The site on this target, an NAD+ diphosphatase from the Terrabacteria group, is rich in acidic side chains. A nanobody approaching it has to accommodate those carboxylates along with the aromatic rings and exposed backbone between them. All structures and outcomes here come from computation, not from experiment.

Target sequence: MNLYFKRDQQCFNFKVAAVIRKDNQILLKKNLGDKHYSLPSGSVRFGETTDYAIKRSLFEDLNIKVKVEKLLSINENFFDYQTDEYHEVLFVYLCEVNEEIEVHEYEDFDWHELNKLQDMNLKPALNYHDLKKLPQTIAHNVLK

Starting nanobody: EVQLVESGGGLVQAGGSLRLSCVASGITLSDGRLAWYRQPPGNERDWVATIRPKGTHYADSVKGRFTVSRDNAKNTLYLQMNSLEPEDTATYYCWDADFEIWGQGTLVTVSS

In silico complex, binder last:
């Protein structure tokens, strides 16, 4: 059971996302018709640790096996989607892949240059410095 | 209005086969990622299989026995289940990654 609760038009979700880097590039998603990019992500299930949740989600959804390196940030995100108000808790992990990812098998994922991140519309609006330099301590962000 | 509707479940003897269907209405099934999940009685929902634009991948427990496919002309996702075992007893759900929506489920019961 995903950690998702809805009462009327108020929604809570608990999600995880992955920073996957290769050389000077990062793996990002952009659906056709979207104006923003996002990290690969998944939902946390009841009774599941967040590091397992991201490993499981990437394998089940994308057939990608990762090694979880460290927790980069904990984010409190507040946004509207359709008619609903969202309160989201998002854990962002640094993940490594030992195998080559065949991005051409995915129409909505591609590698993007880390030095271009400040020019991209990321959602959530993550600190590009944290994605590039990788902080020594876990960041805590509130995005309204 | 937008919904996924599973069908084809039922009672089958061990060793038998079933083909599940998932028909989308109000949307076109995405060209992206589609998946089957199952929920055994009294247990959590488990991943079964994912179909991607250029491939498929499966949970170890069903690999070689189950095949996921889609028919874009019929707006339908399929799950062919062969060599069924009592442990395959579950309610089976389809899921669309782009819309993040679930079907209502169809019950499969595999008897000894």
């Amino acid at each position: 059971m995903n950690l998702y609760f809805k009462r009327d038009q108020q929604c809570f979700n608990f999600k995880v996302a992955a920073v996957i880097r290769k050389d000077n590039q990062i793996l990002l998603k952009k659906n056709l018709g979207d104006k923003h990019y996002s990290l690969p992500s998944g939902s946390v299930r009841f009774g599941e640790t967040t590091d397992y949740a991201i490993k499981r989600s990437l394998f089940e959804d994308l057939n990608i096996k990762v090694k979880v390196e460290k927790l980069l940030s904990i984010n409190e995100n507040f946004f509207d989607y359709q008619t609903d108000e969202y309160h989201e808790v998002l854990f962002v992990y640094l993940c490594e892949v030992n195998e080559e990812i065949e991005v051409h098998e995915y129409e909505d994922f591609d590698w993007h240059e880390l030095n271009k991140l400040q020019d991209m519309n990321l959602k959530p609006a993550l600190n590009y410095h944290d994605l590039k330099k990788l902080p020594q301590t876990i960041a805590h962000n509130v995005l309204k | 209005e937008v919904q996924l509707v599973e069908s084809g479940g039922g009672l089958v003897q061990a060793g038998g086969s079933l083909r599940l269907s998932c028909v989308a209405s109000g949307i076109t099934l995405s060209d992206g990622r589609l998946a089957w999940y199952r929920q055994p009685p009294g247990n959590e929902r488990d991943w079964v299989a994912t179909i991607r634009p250029k491939g498929t991948h499966y949970a170890d427990s069903v690999k070689g026995r189950f095949t996921v496919s889609r028919d874009n002309a019929k707006n339908t996702l399929y799950l062919q289940m062969n060599s069924l075992e009592p442990e395959d007893t579950a309610t089976y759900y389809c899921w669309d990654a782009d819309f993040e929506i679930w079907g209502q489920g169809t019950l499969v019961t595999v008897s000894s």

Residues are numbered sequentially along each chain, with no antibody numbering scheme. The site centres on a helical stretch of the target, F59 to L62, and a loop from E102 to D108. The nanobody meets them with its binding loops, CDR1 to CDR3, and part of its framework. Every replacement is in the binder and is made on the best design so far, initially the starting sequence.

The first design, R33L, is a large predicted regression from the start. Binder R33, in CDR1, forms salt bridges with target D61 and D108 and rests against L62, although it also lies near the positive charge of target K29. Leucine cannot pair with carboxylates, which probably explains why no reliable complex emerges.

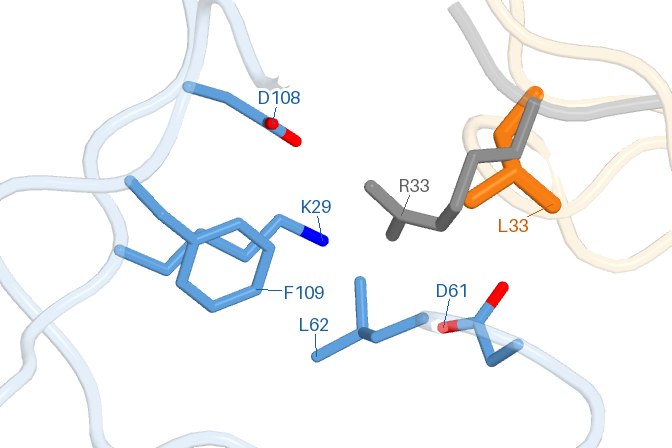
R33L is overlaid on the earlier pose near target K29, D61, L62 and D108, with the old side chain gray, the new one orange and target residues blue. Throughout, dashed lines are the polar contacts of just the one model drawn; a bond that most other predictions lack is treated as absent in the text.

Applied together, R33K, R52K and K54S yield a much looser predicted binder. In CDR2, R52 pairs with target E105 and lies against Y106, while K54 leans on E105. The design shortens both arginines and removes the charge at 54. Its placement on the target is uncertain, and the loss cannot be assigned to one replacement.

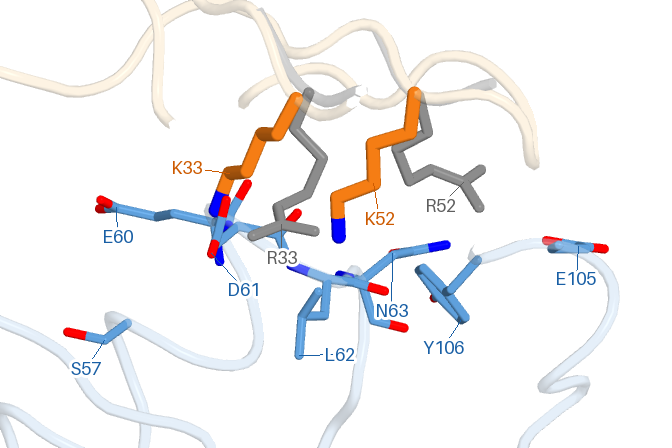
R33K and R52K are overlaid on the earlier pose near target D61, L62, E105 and Y106.

H57R shifts predicted binding sharply for the worse. Binder H57, in CDR2, hydrogen-bonds to the backbone of target F59 and E60 and sits against N63. Arginine gives no dependable pose, which suggests that a compact ring fits here better than a long cation, despite the acids nearby.

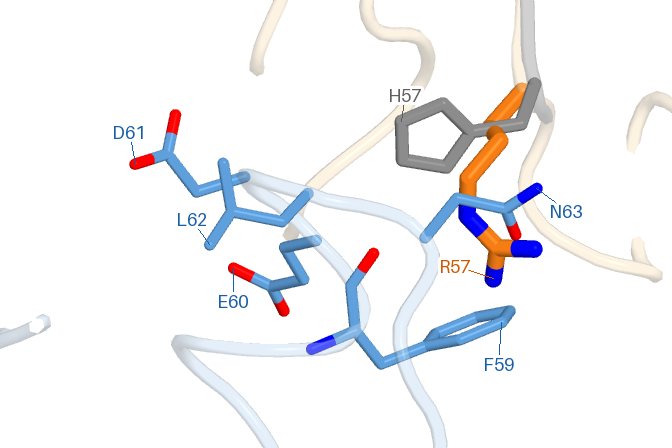
H57R is overlaid on the earlier pose beside target F59, E60 and N63.

With R33S, predicted affinity is severely compromised. Serine is polar, but it is neutral and probably too short to reach target D61 and D108. The model no longer settles on a binding position.

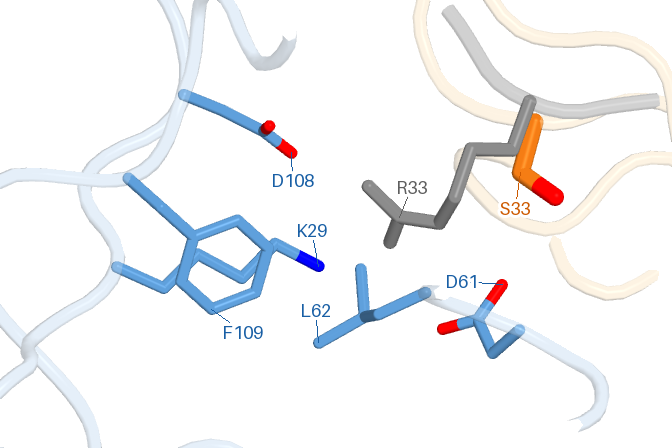
R33S is overlaid on the earlier pose facing target D61, L62 and D108.

R33K alone is also a large predicted regression, with no trustworthy complex. Lysine retains the charge, so charge by itself appears insufficient. Arginine's broad guanidinium group may span target D61 and D108 in a way that a single ammonium group cannot.

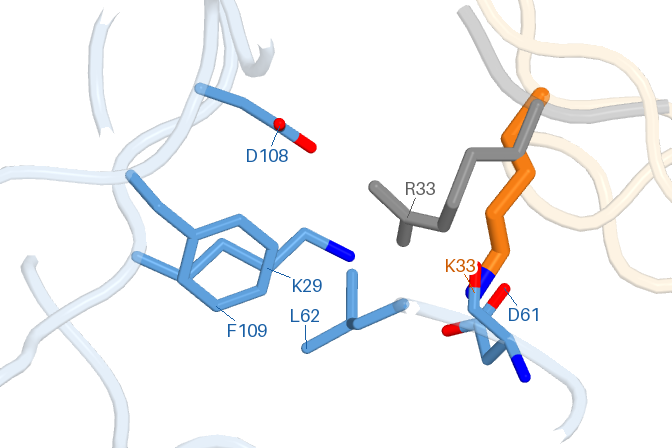
R33K is overlaid on the earlier pose among target K29, D61 and D108.

K54R yields a far looser binder in the prediction. The original lysine lies against target E105 without a salt bridge, and the arginine design has no well-defined pose. The contacts do not explain so large a response to a conservative replacement.

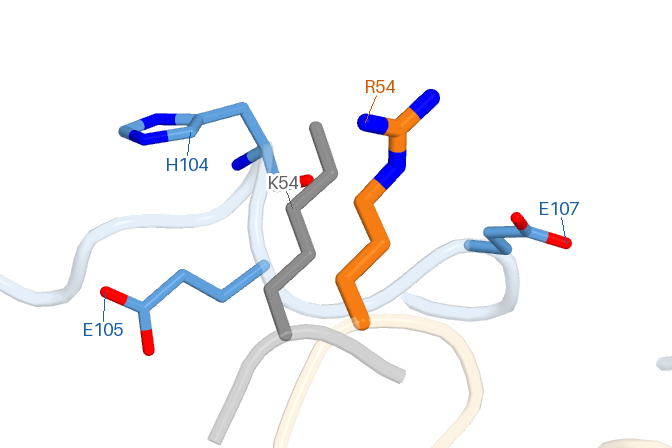
K54R is shown with target H104, E105 and E107.

Placed in the starting design, R33N, T50L and P53L shift predicted binding very unfavorably. They remove the R33 salt bridges and the hydroxyl through which T50, in CDR2, bonds to the backbone of target E60. They also put a larger residue where P53 touches target E107. No convincing complex forms, and the separate effects are unresolved.

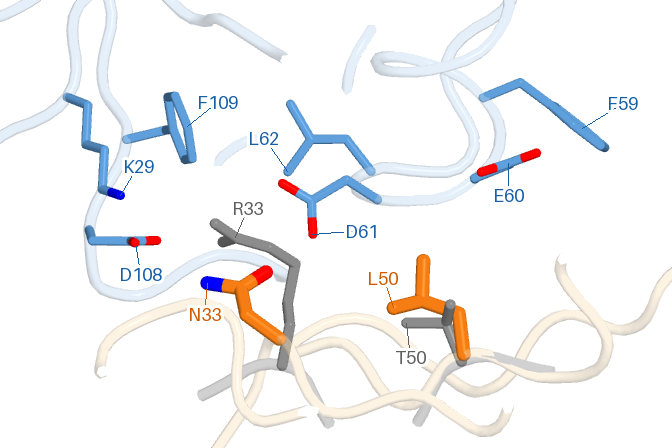
R33N and T50L are overlaid on the earlier pose near target E60, D61 and D108.

With D31S, P53S and D98N, predicted affinity is improved. In CDR1, D31 has no steady contact, whereas S31 hydrogen-bonds to target E107. In CDR2, S53 replaces proline's packing on E107 with hydrogen bonds to the backbone of target E105 and E107, helped by a backbone NH that proline lacks. In CDR3, D98 sits close to the like-charged target D108, whereas N98 rests on target N31 and bonds to it through its own backbone.

Less repulsion and better backbone pairing are both plausible causes, although no replacement is tested alone. All three are carried forward in what is now the best design so far.

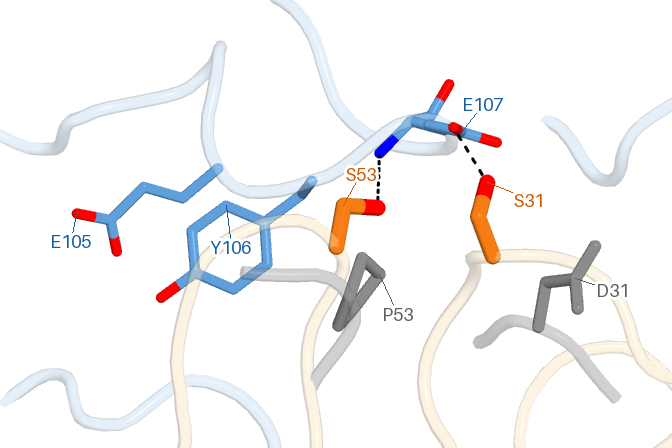
P53S and D31S are shown with target E105, Y106 and E107.

The combination of H57P, A97S and N98F is a large predicted regression from that design. Proline cannot reproduce the hydrogen bonds from H57 to the backbone of target F59, E60 and N63. In CDR3, A97 and N98 bond through their backbones to target K29 and N31, and new side chains might disturb that arrangement. With no credible pose, these possibilities cannot be separated.

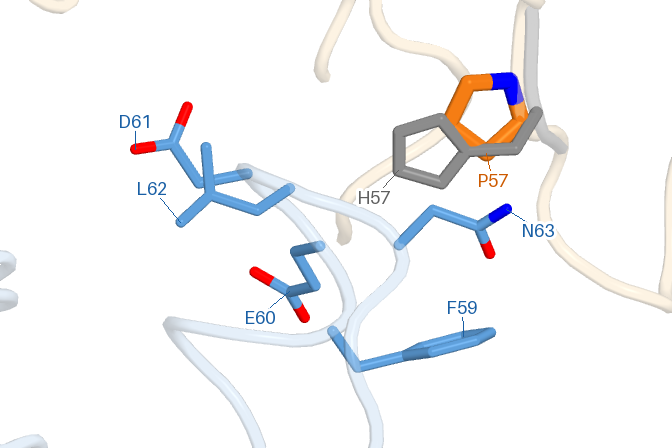
H57P is overlaid on the earlier pose beside target F59, E60 and N63.

R33K, now applied to the improved binder, yields looser predicted binding, although this time a complex is modelled. K33 keeps the salt bridge to target D61 and gains a backbone hydrogen bond to E107. It loses arginine's pairing with D108 and its packing on L62, Y106 and F109. Binder R52 switches from target E105 to D61 and E107, while the bonds from S31 to E107 and from S53 to E105 disappear. Lysine thus seems to do only part of arginine's job, and R33 stays.

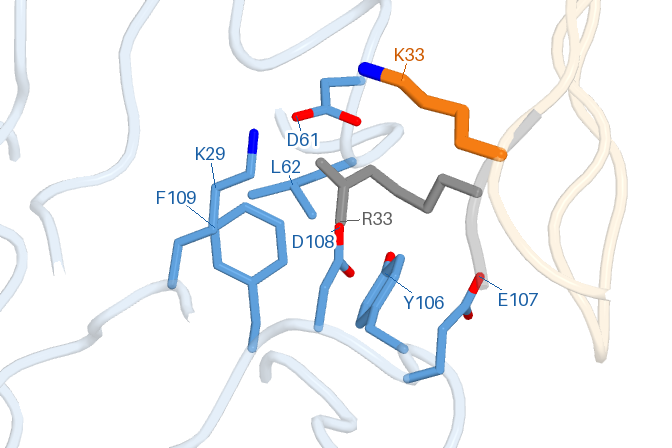
R33K is shown with target D61, Y106, E107, D108 and F109.

S31G shifts predicted binding favorably. Glycine gives up the hydrogen bond to target E107 and only grazes E105 to E107. Binder R52 leaves target E105 and Y106 to lie against H104 and E107 and bond to the backbone of E102, while R33 loses its contact with L62. A smaller, more flexible residue may let the loops seat differently, so the benefit is probably indirect. G31 is carried forward.

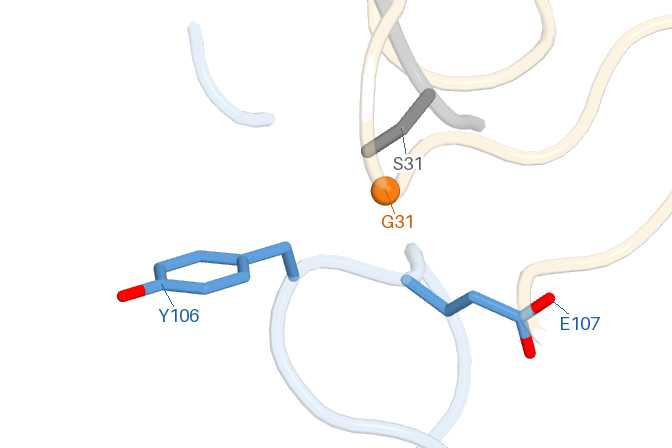
S31G is shown beside target Y106 and E107.

Introduced into this design, R33M leaves predicted affinity heavily compromised. R33 here pairs with target D61 and D108 and rests on F109. Methionine is long and flexible but uncharged, and the lack of a settled pose suggests that packing cannot substitute for the salt bridges.

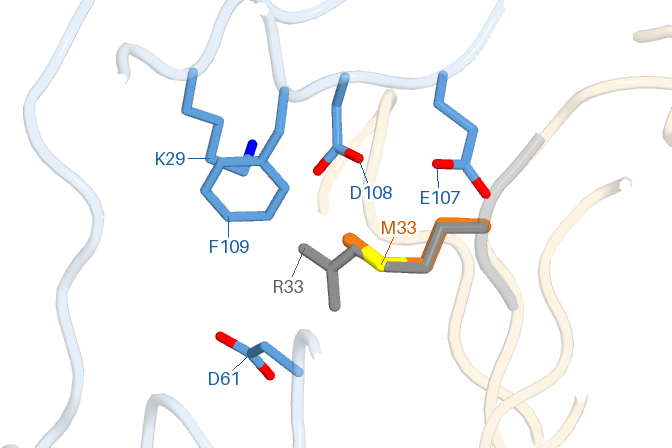
R33M is overlaid on the earlier pose near target D61, D108 and F109.

The design with G31Y, R33F and H57Q is a large predicted regression, without a reliable complex. It puts a bulky ring next to the target's acidic loop, removes the cation between D61 and D108, and exchanges the histidine at the helix for a flexible amide. Losing R33 could be enough, so little follows about the other positions.

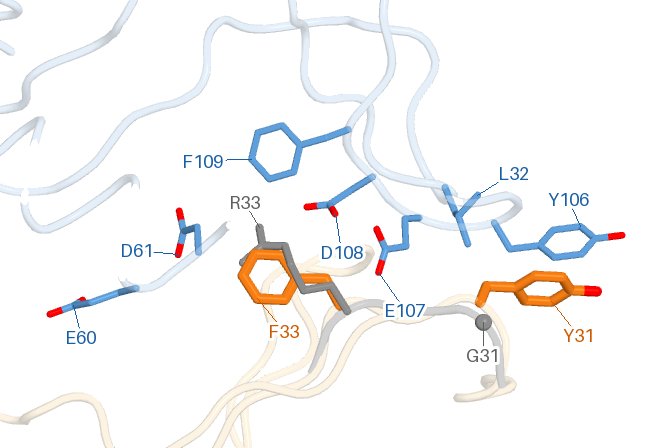
R33F and G31Y are overlaid on the earlier pose near target D61, Y106, E107 and D108.

G31T, R33T and R52N together yield a much looser predicted binder whose position is undetermined. Short neutral side chains replace both R33 and R52, the latter now paired with target E107, and a branched residue replaces glycine. Lost charge pairing is a likely cause, but the contributions are not isolated.

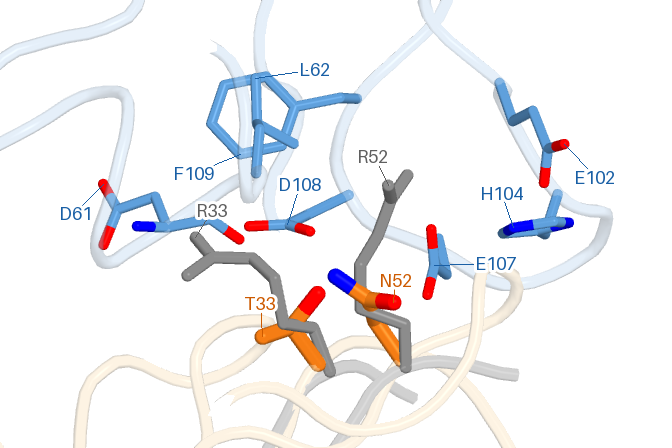
R52N and R33T are overlaid on the earlier pose near target D61, H104, E107 and D108.

T50W, placed in the best design so far, shifts predicted binding strongly downward. The small threonine hydrogen-bonds to the backbone of target E60. Tryptophan removes that hydroxyl and probably crowds the helix, although there is no dependable pose to confirm a clash.

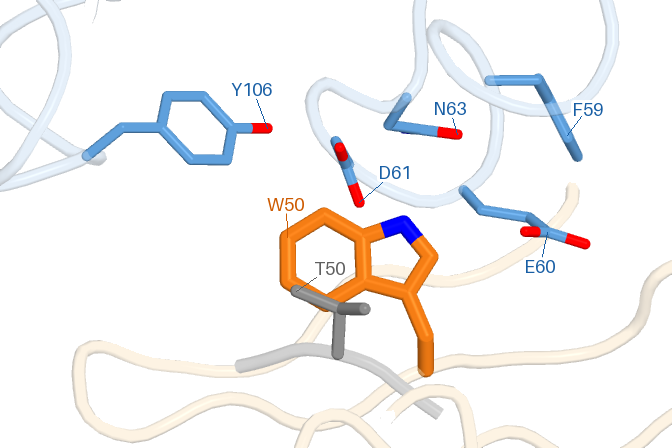
T50W is shown with target F59, E60, D61 and N63.

With R52M, predicted affinity is compromised, though a complex persists. M52 rests on target L62 and Y106, giving up arginine's salt bridge to E107, its bond to the E102 backbone and its contact with H104. Binder S53 also loses its hold on H104 and E107, while gaining a bond to the E105 backbone. The new hydrophobic contacts apparently do not repay the lost polar ones, and R52 is retained.

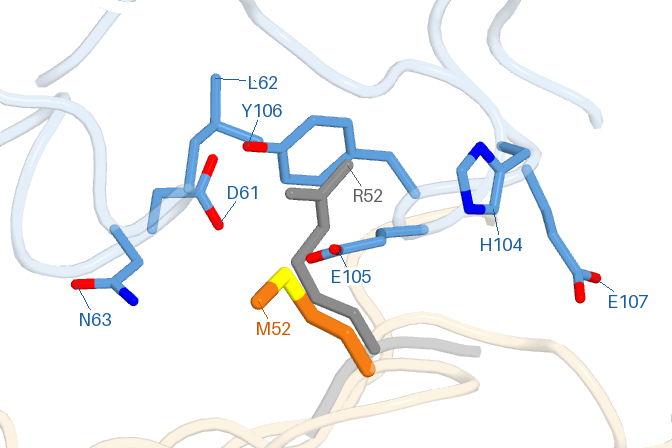
R52M is shown with target L62, H104, Y106 and E107.

The best design overall is the one obtained with S31G. It differs from the start by D31G, P53S and D98N, and is predicted to bind far better, with a confidently modelled interface.

Final nanobody: EVQLVESGGGLVQAGGSLRLSCVASGITLSGGRLAWYRQPPGNERDWVATIRSKGTHYADSVKGRFTVSRDNAKNTLYLQMNSLEPEDTATYYCWDANFEIWGQGTLVTVSS

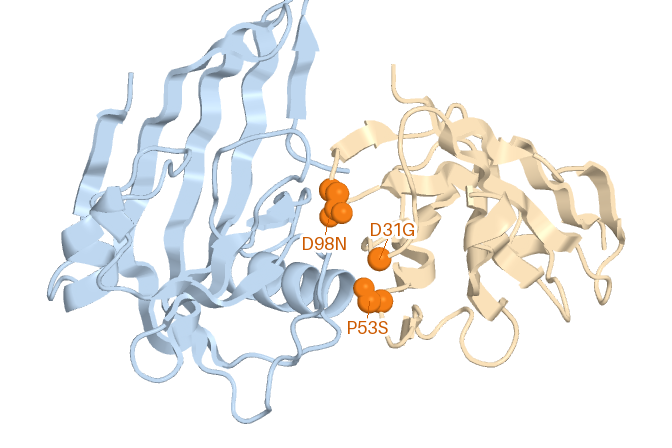
The final complex is shown with the target pale blue, the binder pale orange and the side chains that differ from the start as orange spheres.

The predictions favor a binder that meets this target's carboxylates with precisely placed arginines. Binder R33 pairs with target D61 and D108, and no tested substitute matches it, including lysine. R52 pairs with target E107 and does better than methionine. At the helix, the small hydroxyl-bearing T50 and the compact H57 bond to target backbone, while the untested framework residue W47 covers target F59 and E60. Position 54 favors lysine over arginine, for reasons that remain unclear.

Near the acidic loop, the predictions favor small or neutral residues: glycine at binder position 31 and, on evidence from a combined design, serine at 53 and asparagine at 98. Binder E100, also untested, supplies an acid where the target offers the basic K29. They argue against removing either interface arginine, adding bulk at 50 or a long cation at 57, and probably against leaving binder acids facing the target's own.